The target is a succinylglutamate desuccinylase/aspartoacylase catalytic domain-containing protein from Methanobacterium.

Target sequence: MEVLNKFAAGDITKNRLIMQHIPKTSLTNQLFLAAKKGTPIVTFGRKNKPGIMILAGVHGNEYPAQIAAVKLINRLAVEELNVTVRVIPFAIPFSTERSLRSWKGQDPNRTANLYGTPTNNILAYSKRNRVKYLGDFHSTRPGGYPGKLSVLCSEIPCLLSFQMADFIEKETKSTLLSFTKAGSIYPGALEDVFNLAGIPAVTGESMSPHGTVMPGSVDASLEQMYAFLKFHKVLKKAPEVT

Starting minibinder sequence: FVDLDLVDESKLTAEEQEFFDWFKEQMEIYAPMFTEADFAADLPEDDRQKLQTLKDVIALYPEFVEKVNARN

Predicted structure:
């Protein structure tokens, strides 16, 4: 299990709502130990192969996608995969511990283009480790933007970003929100910065007020992650339910 | 003011029961601050965020009640 962003370490076990909803497994406990050292990354498949990144926890007060990513990690640990997958369930453990949206007074989803930020370090890691596709998963509050279950993309420069988002819309109840040029509306957002760097990217949004876990919000986020994996033909077989 | 008795708790799933228990607890803790926010102009940012969270959940509550109570 790799670790980034040592300066942004945190104790996930201090977040009550996350603890109430995550799987109680040995692998999840290893994630908590790694999070005390920085941003944990779990890799499934060969590390020297091109692959997919699934990212959650860019905003520490957006719980559903972080819980969904931990559930996904536990599911992928018992699956046969066709493609290397990297999962970051807690991008900024410091912020998740404290239910903070910001990092040092800045929105980390507006600073991914700024050297030394936690989100820029995730971009740098992704380039070094041949990440070819990004899914970045969030929650959105009612009355915010998009304020509903959605998948977002920018069509330019990487049109595959639209194709991935369109597929997720068709596989889930998500509304597709497409922008023309990456970086024109949200210049420092992870999705936009990845797209501009030649890495097709989408943003998934499930509806849950900040600092909450609305019923169905975790499953909605997990379904977006499964649709993203399905687009890339990651899983060989459906898991058995016991 | 929210009528927490409107939902039929016997029809809640385990996930919905966990959410509703949390919501009841939050309303008990933070209900006095709704009155404070109406009369006080300046709240600490942490309290303002908490109130916004609860306002958002209250706005969703009628739909939650309808969904749950419509079950057989």
């Amino acid at each position: 299990m790799e670790v980034l962003n040592k300066f942004a370490a945190g104790d996930i076990t201090k977040n009550r709502l996350i603890m109430q909803h995550i799987p109680k497994t040995s692998l999840t406990n290893q994630l908590f130990l790694a999070a005390k050292k920085g941003t944990p990354i779990v890799t499934f498949g060969r590390k020297n192969k091109p692959g997919i990144m699934i990212l959650a926890g860019v905003h520490g007060n957006e719980y559903p996608a972080q819980i969904a990513a931990v559930k996904l990690i536990n599911r992928l640990a018992v699956e046969e995969l066709n493609v290397t997958v990297r999962v970051i369930p807690f991008a900024i453990p410091f912020s998740t511990e404290r239910s903070l949206r910001s990092w040092k007074g800045q929105d980390p989803n507006r600073t991914a283009n700024l050297y030394g930020t936690p989100t820029n370090n995730i971009l740098a890691y992704s380039k070094r480790n041949r990440v070819k596709y990004l899914g970045d998963f969030h929650s959105t509050r009612p009355g915010g933007y998009p304020g509903k279950l959605s998948v977002l993309c920018s069509e330019i420069p990487c049109l595959l970003s639209f194709q991935m988002a369109d597929f997720i819309e068709k596989e889930t109840k998500s509304t597709l929100l497409s922008f023309t040029k990456a970086g024109s509306i949200y210049p420092g957002a992870l999705e936009d910065v990845f797209n501009l760097a030649g890495i097709p990217a989408v943003t998934g949004e499930s509806m849950s007020p900040h600092g909450t876990v609305m019923p169905g919000s975790v499953d909605a986020s997990l379904e977006q992650m499964y649709a993203f994996l399905k687009f890339h033909k990651v899983l060989k077989k459906a898991p058995e339910v016991t | 003011f929210v009528d927490l008795d409107l939902v039929d708790e016997s029809k809640l799933t385990a996930e919905e029961q966990e959410f509703f228990d949390w919501f009841k607890e939050q309303m008990e803790i933070y209900a006095p601050m709704f009155t404070e926010a109406d009369f006080a102009a300046d709240l600490p940012e942490d309290d303002r965020q908490k109130l916004q969270t609860l306002k958002d959940v209250i706005a969703l509550y009628p739909e939650f009640v309808e969904k749950v109570n419509a079950r057989n």

Every structure and every shift in binding described here comes from computation, not from experiment.

What happens when T53K puts a lysine in place of a threonine on the binder's third helix?

Prediction: The design ranks far worse than the starting sequence, which remains the template, the best design so far and the base for the next swap. Binder T53 donates a hydrogen bond to the backbone of H210, in a target loop. K53 bonds to the backbone of target G211 instead and lies against G211 and T212. The binder shifts, bringing its W22 against target P209 and taking its E15 away from target P215 and G216. Lysine is probably too long to hold the loop at the spacing that threonine sets.

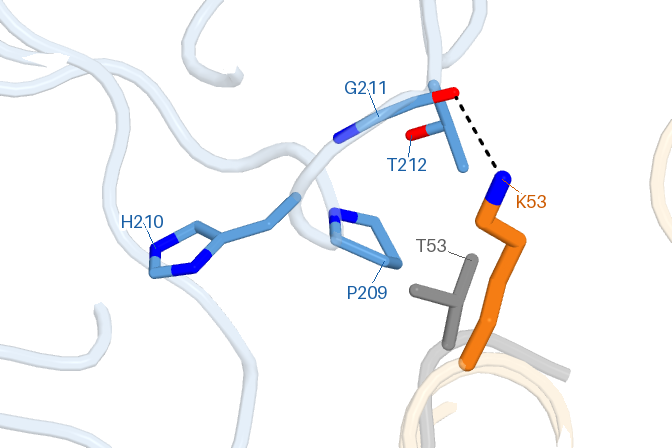
The T53K swap beside target P209, H210, G211 and T212, with the old side chain in gray, the new one in orange and the target's residues in blue. Each close-up shows one of several predicted models, with close polar atoms joined by dashes; the text counts only contacts that most of the models share.

How does the binder fare with D56Y, which trades an acid on the same helix for an aromatic ring?

Prediction: Predicted affinity decreases sharply, and the swap is dropped. Binder D56 forms a salt bridge with target R141 and rests against R141, P142 and P209. Y56 still touches R141 and P209 and adds H210, but loses P142 and the salt bridge. The pose also moves: binder E18 replaces E15 against target P215, and binder W22 gains a hydrogen bond to the backbone of target V213. These new contacts apparently cannot make up for the missing charge pair.

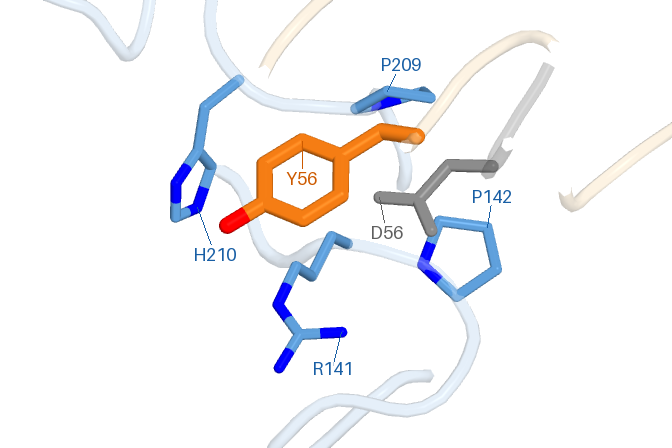
The D56Y swap with target R141, P142, P209 and H210.

What does a tyrosine do at position 53, in T53Y?

Prediction: By the model, this design is much less likely to bind, so T53 stays. No reliable bound arrangement emerges, which leaves the contacts of Y53 unknown. Tyrosine has a hydroxyl, as threonine does, but carries it at the far end of a rigid ring. It plausibly cannot reproduce the close hydrogen bond to the backbone of target H210 without crowding the loop.

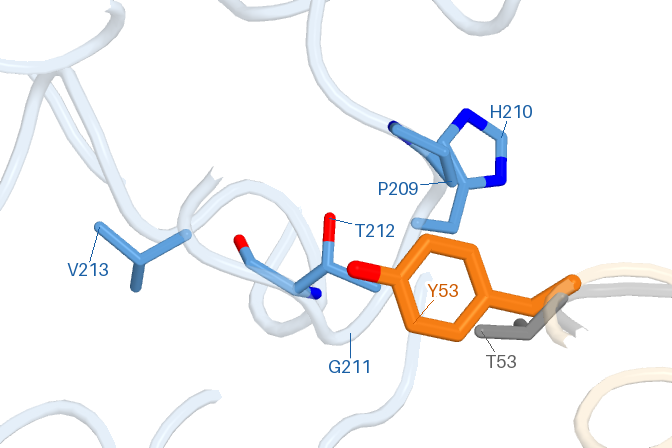
The T53Y swap laid onto the template's pose, with target P209, H210, G211, T212 and V213.

Suppose the aspartate becomes a leucine, D56L. Which way does the design move?

Prediction: It ranks far worse, and the template is unchanged. L56 touches only target R141, giving up the salt bridge and the contacts with P142 and P209. The binder again shifts, with its E18 meeting target P215 and its W22 meeting V213 and M214. Leucine branches much as aspartate does but has no charge, which suggests that the carboxylate matters more here than the shape.

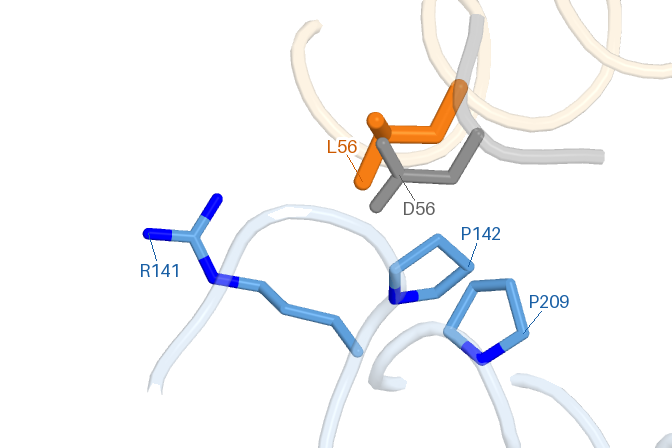
The D56L swap with target R141, P142 and P209.

What about F64I, farther along the third helix?

Prediction: The swap brings a large decrease in predicted affinity and is not kept. Binder F64 only grazes target P215, yet with I64 the model cannot place the binder with confidence. So slight a contact does not explain the result. The ring may help hold the binder's own helices together, a job that the smaller, beta-branched isoleucine could do poorly.

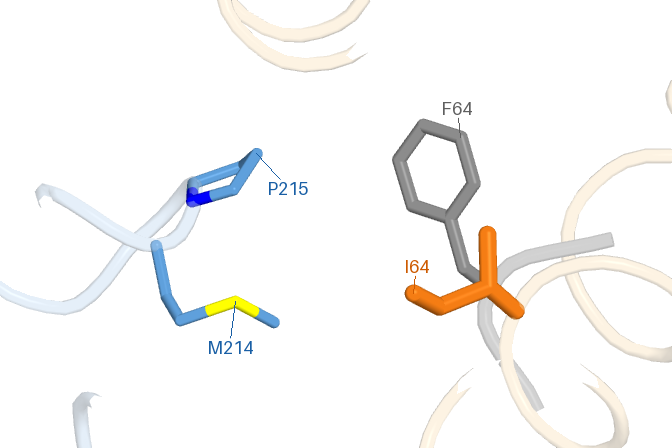
The F64I swap with target M214 and P215.

How does a flexible, unbranched side chain compare with aspartate, in D56M?

Prediction: The model finds this design far less likely to bind, and D56 stays. M56 lies against target R141, P209 and H210, without the salt bridge or the P142 contact, and the pose moves much as it does with tyrosine. Aromatic, branched and flexible replacements all lose heavily at this position. The simplest inference is that target R141 needs a negative partner.

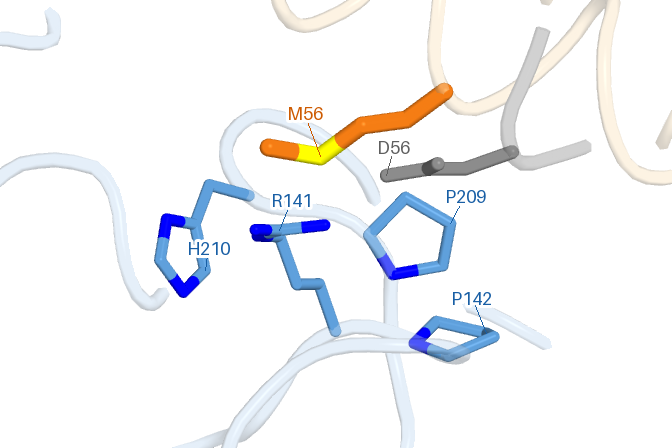
The D56M swap with target R141, P142, P209 and H210.

What follows when V57F enlarges the neighboring hydrophobic residue?

Prediction: The design ranks much worse, so the template keeps its valine. Binder V57 sits against target P209, whereas the F57 design has no dependable pose from which to read contacts. A compact valine suits close packing against a proline ring, and there is probably too little room for a phenyl group.

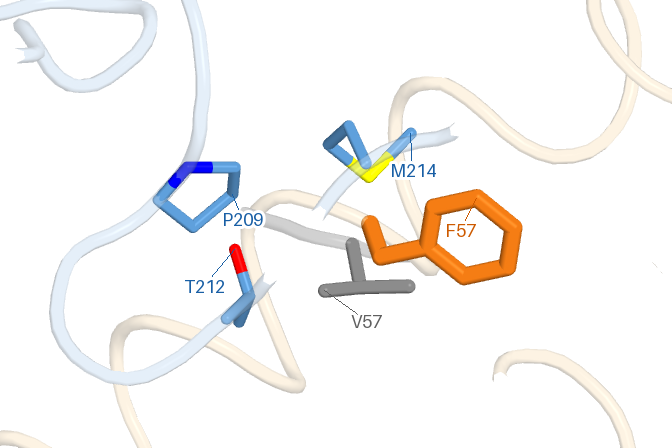
The V57F swap laid onto the template's pose, with target P209, T212 and M214.

What is the effect of W22M+F64M, which turns aromatic residues on the first and third helices into methionines?

Prediction: Predicted affinity decreases steeply, and neither swap is carried forward. In the template, binder W22 rests on target L17 and T212, while binder F64 brushes target P215. With the methionines, the model settles on no convincing complex. Losing broad, rigid rings could weaken the interface, the binder's fold or both, but the blame cannot be divided between swaps made together.

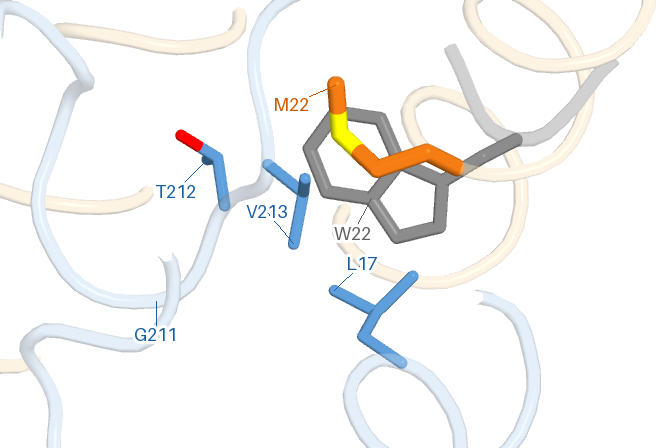
The W22M swap with target L17, G211, T212 and V213.

What does Q49E do, turning an amide on the third helix into an acid of similar size?

Prediction: This design ranks far better and becomes the template. Binder Q49 has no lasting contact with the target, while E49 lies against target R101. A negative side chain beside a positive arginine is a plausible source of the gain, although the modelled contact is packing and not a defined salt bridge.

The pose shifts as well. Binder E18 meets target P215, and binder W22 meets P209 and hydrogen bonds to the V213 backbone. Binder E15 leaves target P215 and G216, along with the like charge of D219. Much the same rearrangement accompanies D56Y and D56M, so the movement alone cannot account for the improvement.

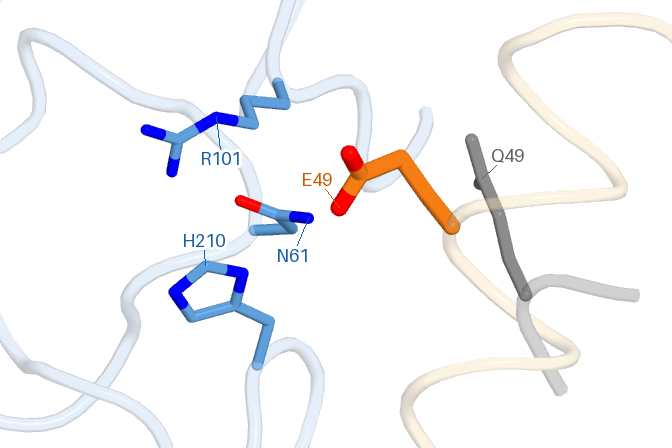
The Q49E swap with target N61, R101 and H210.

With E49 in place, how does T13N+E25L fare, changing a loop residue and an acid on the first helix?

Prediction: Predicted affinity increases, and both swaps join the template. Binder position 13 makes no steady target contact as either threonine or asparagine. Binder E25, which forms a salt bridge with target R16 in the starting design, only skims Q20 once E49 is present. L25 lightly touches R16, L17 and Q20 on a target helix, while binder L60 loses its contact with target P142. Leucine may suit the nonpolar parts of that helix better than an unpaired acid does, but its contacts are faint, and neither swap is tested alone.

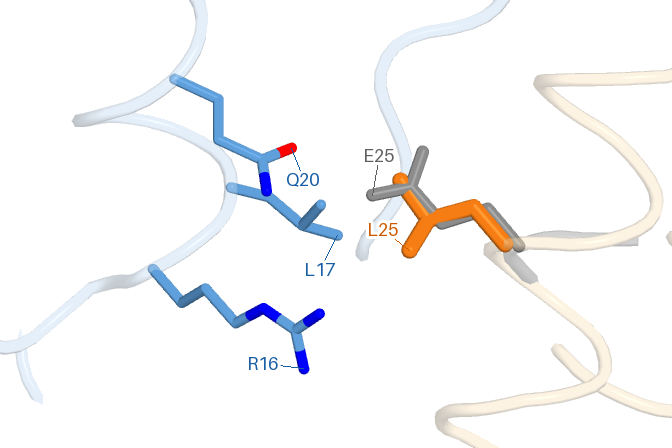
The E25L swap with target R16, L17 and Q20.

What comes of F1M+D21N, at the binder's N-terminus and on its first helix?

Prediction: By the model, the design is about as likely to bind as the template, which stays as it is. Neither position holds a contact with the target before or after the swaps. Removing a ring and a charge at these sites seems to make little difference to the surface the target meets.

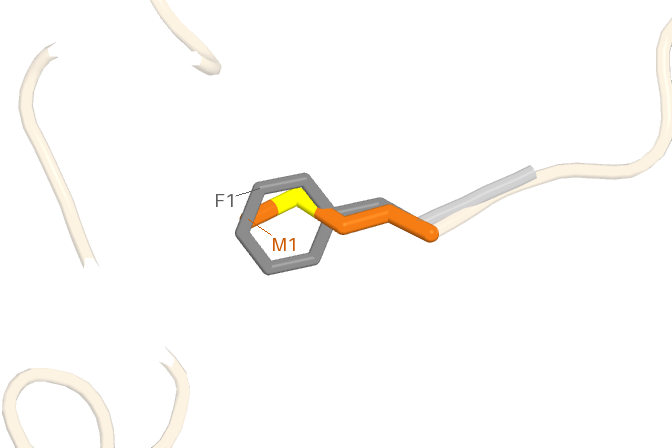
The F1M swap, with no target residue near enough to draw.

And if the same asparagine comes with an arginine near the C-terminus, in D21N+A70R?

Prediction: The ranking is essentially unchanged, and the pair is not adopted. Binder positions 21 and 70 have no steady target partner in either form. Together the swaps make the binder more positive, so a modest change in overall charge appears to matter little when it falls outside the interface.

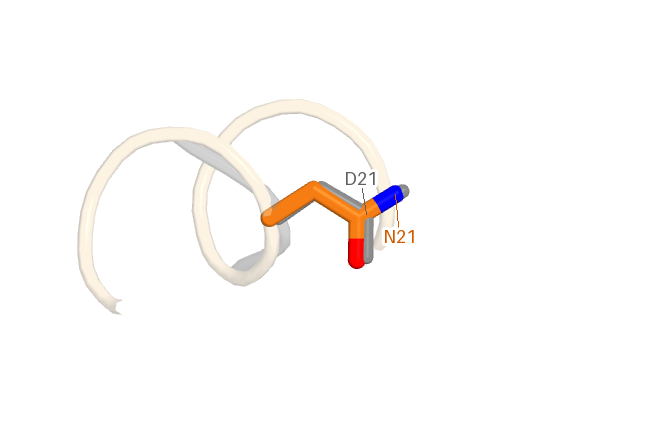
The D21N swap from D21N+A70R, with no target residue close enough to show.

What does D21N do by itself?

Prediction: Predicted affinity holds about level, and the template keeps D21. Neither the acid nor the amide engages the target. Isolating this swap also helps in reading the two paired designs: since D21N is neutral alone, it is unlikely to be masking a sizeable effect of F1M or A70R.

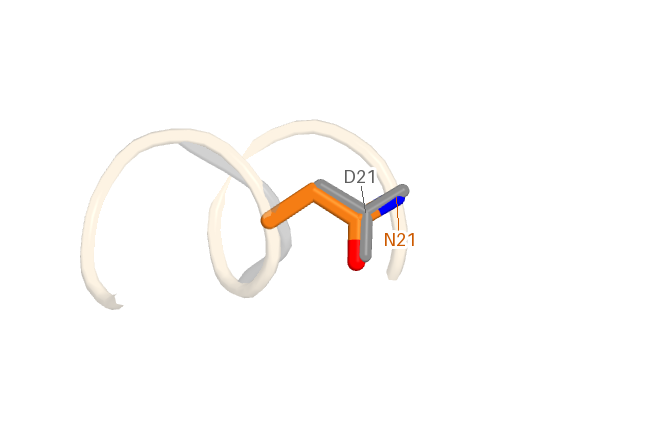
The D21N swap alone, with no target residue within drawing range.

How does the design respond when Y61F removes a hydroxyl from the third helix?

Prediction: It ranks about the same, and Y61 stays. Neither ring makes steady contact with the target. Elsewhere, binder E45 gains a hydrogen bond to target S102, with no clear benefit. A surface hydrogen bond often adds little, because its partners must give up bonds to water, and that may be the case here.

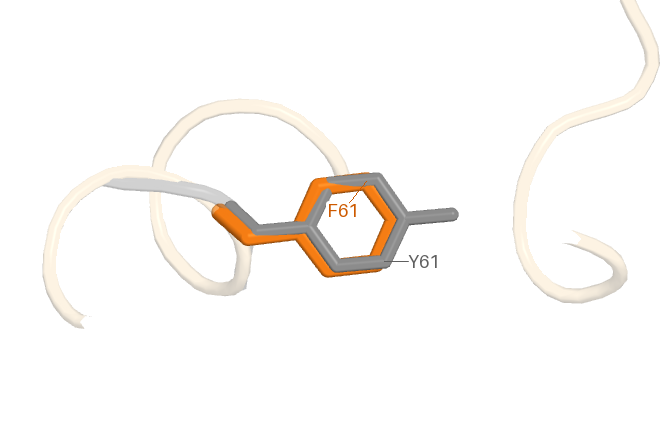
The Y61F swap, with no target residue close enough to be drawn.

What happens when Q26A trims a side chain on the first helix to a methyl group?

Prediction: The modelled likelihood of binding hardly moves, so the template stands. Binder Q26 rests against target T212, which A26 scarcely reaches. Binder W22 also loses its packing and backbone hydrogen bond with target V213, while binder Y30 comes to lie against target G211. The gain may offset the losses, or these particular contacts may contribute little.

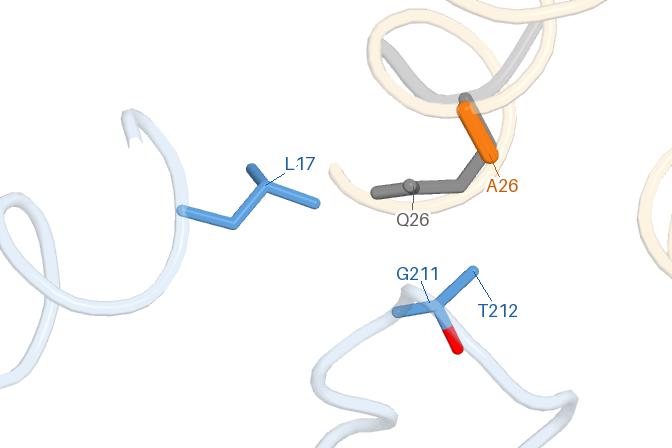
The Q26A swap with target L17, G211 and T212.

The best design overall carries T13N+E25L+Q49E. It ranks far better than the start, and its interface is predicted with confidence.

Final sequence: FVDLDLVDESKLNAEEQEFFDWFKLQMEIYAPMFTEADFAADLPEDDREKLQTLKDVIALYPEFVEKVNARN

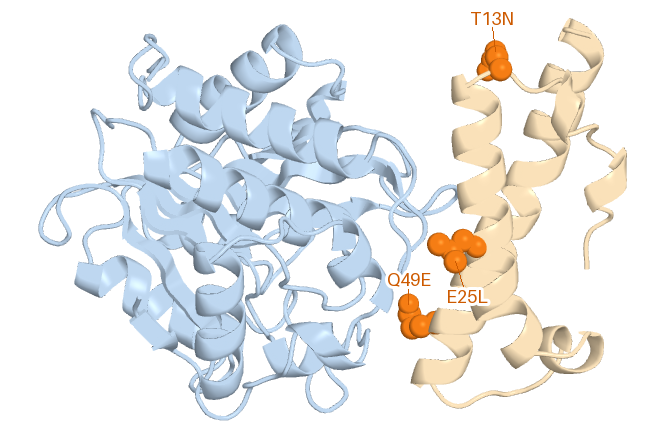
The whole final complex, with the target in pale blue, the binder in pale orange and the side chains that differ from the start as orange spheres.

What, then, does this target want from a binder? The predictions favor acids on the third helix that face the target's arginines. Binder D56 forms a salt bridge with target R141, and binder E49 lies against R101 and, in the final complex, hydrogen bonds to target N61. They also favor compact side chains against the target loop that runs from P209 to P215: a threonine at binder position 53 to bond to the H210 backbone, and a valine at 57 to fit against P209.

On the first helix, binder W22 spreads across that loop and E18 meets target P215, while L60, on the third helix, covers target M214. The predictions favor keeping the aromatic F64 and probably W22, though the tryptophan is never changed alone. Leucine at binder position 25 is favored in combination with asparagine at 13. The swaps to avoid are those that replace D56 with an uncharged side chain, put long or bulky residues at 53 or 57, or remove the ring at 64. Those tried at binder positions 1, 21, 26, 61 and 70 leave predicted affinity about where it is.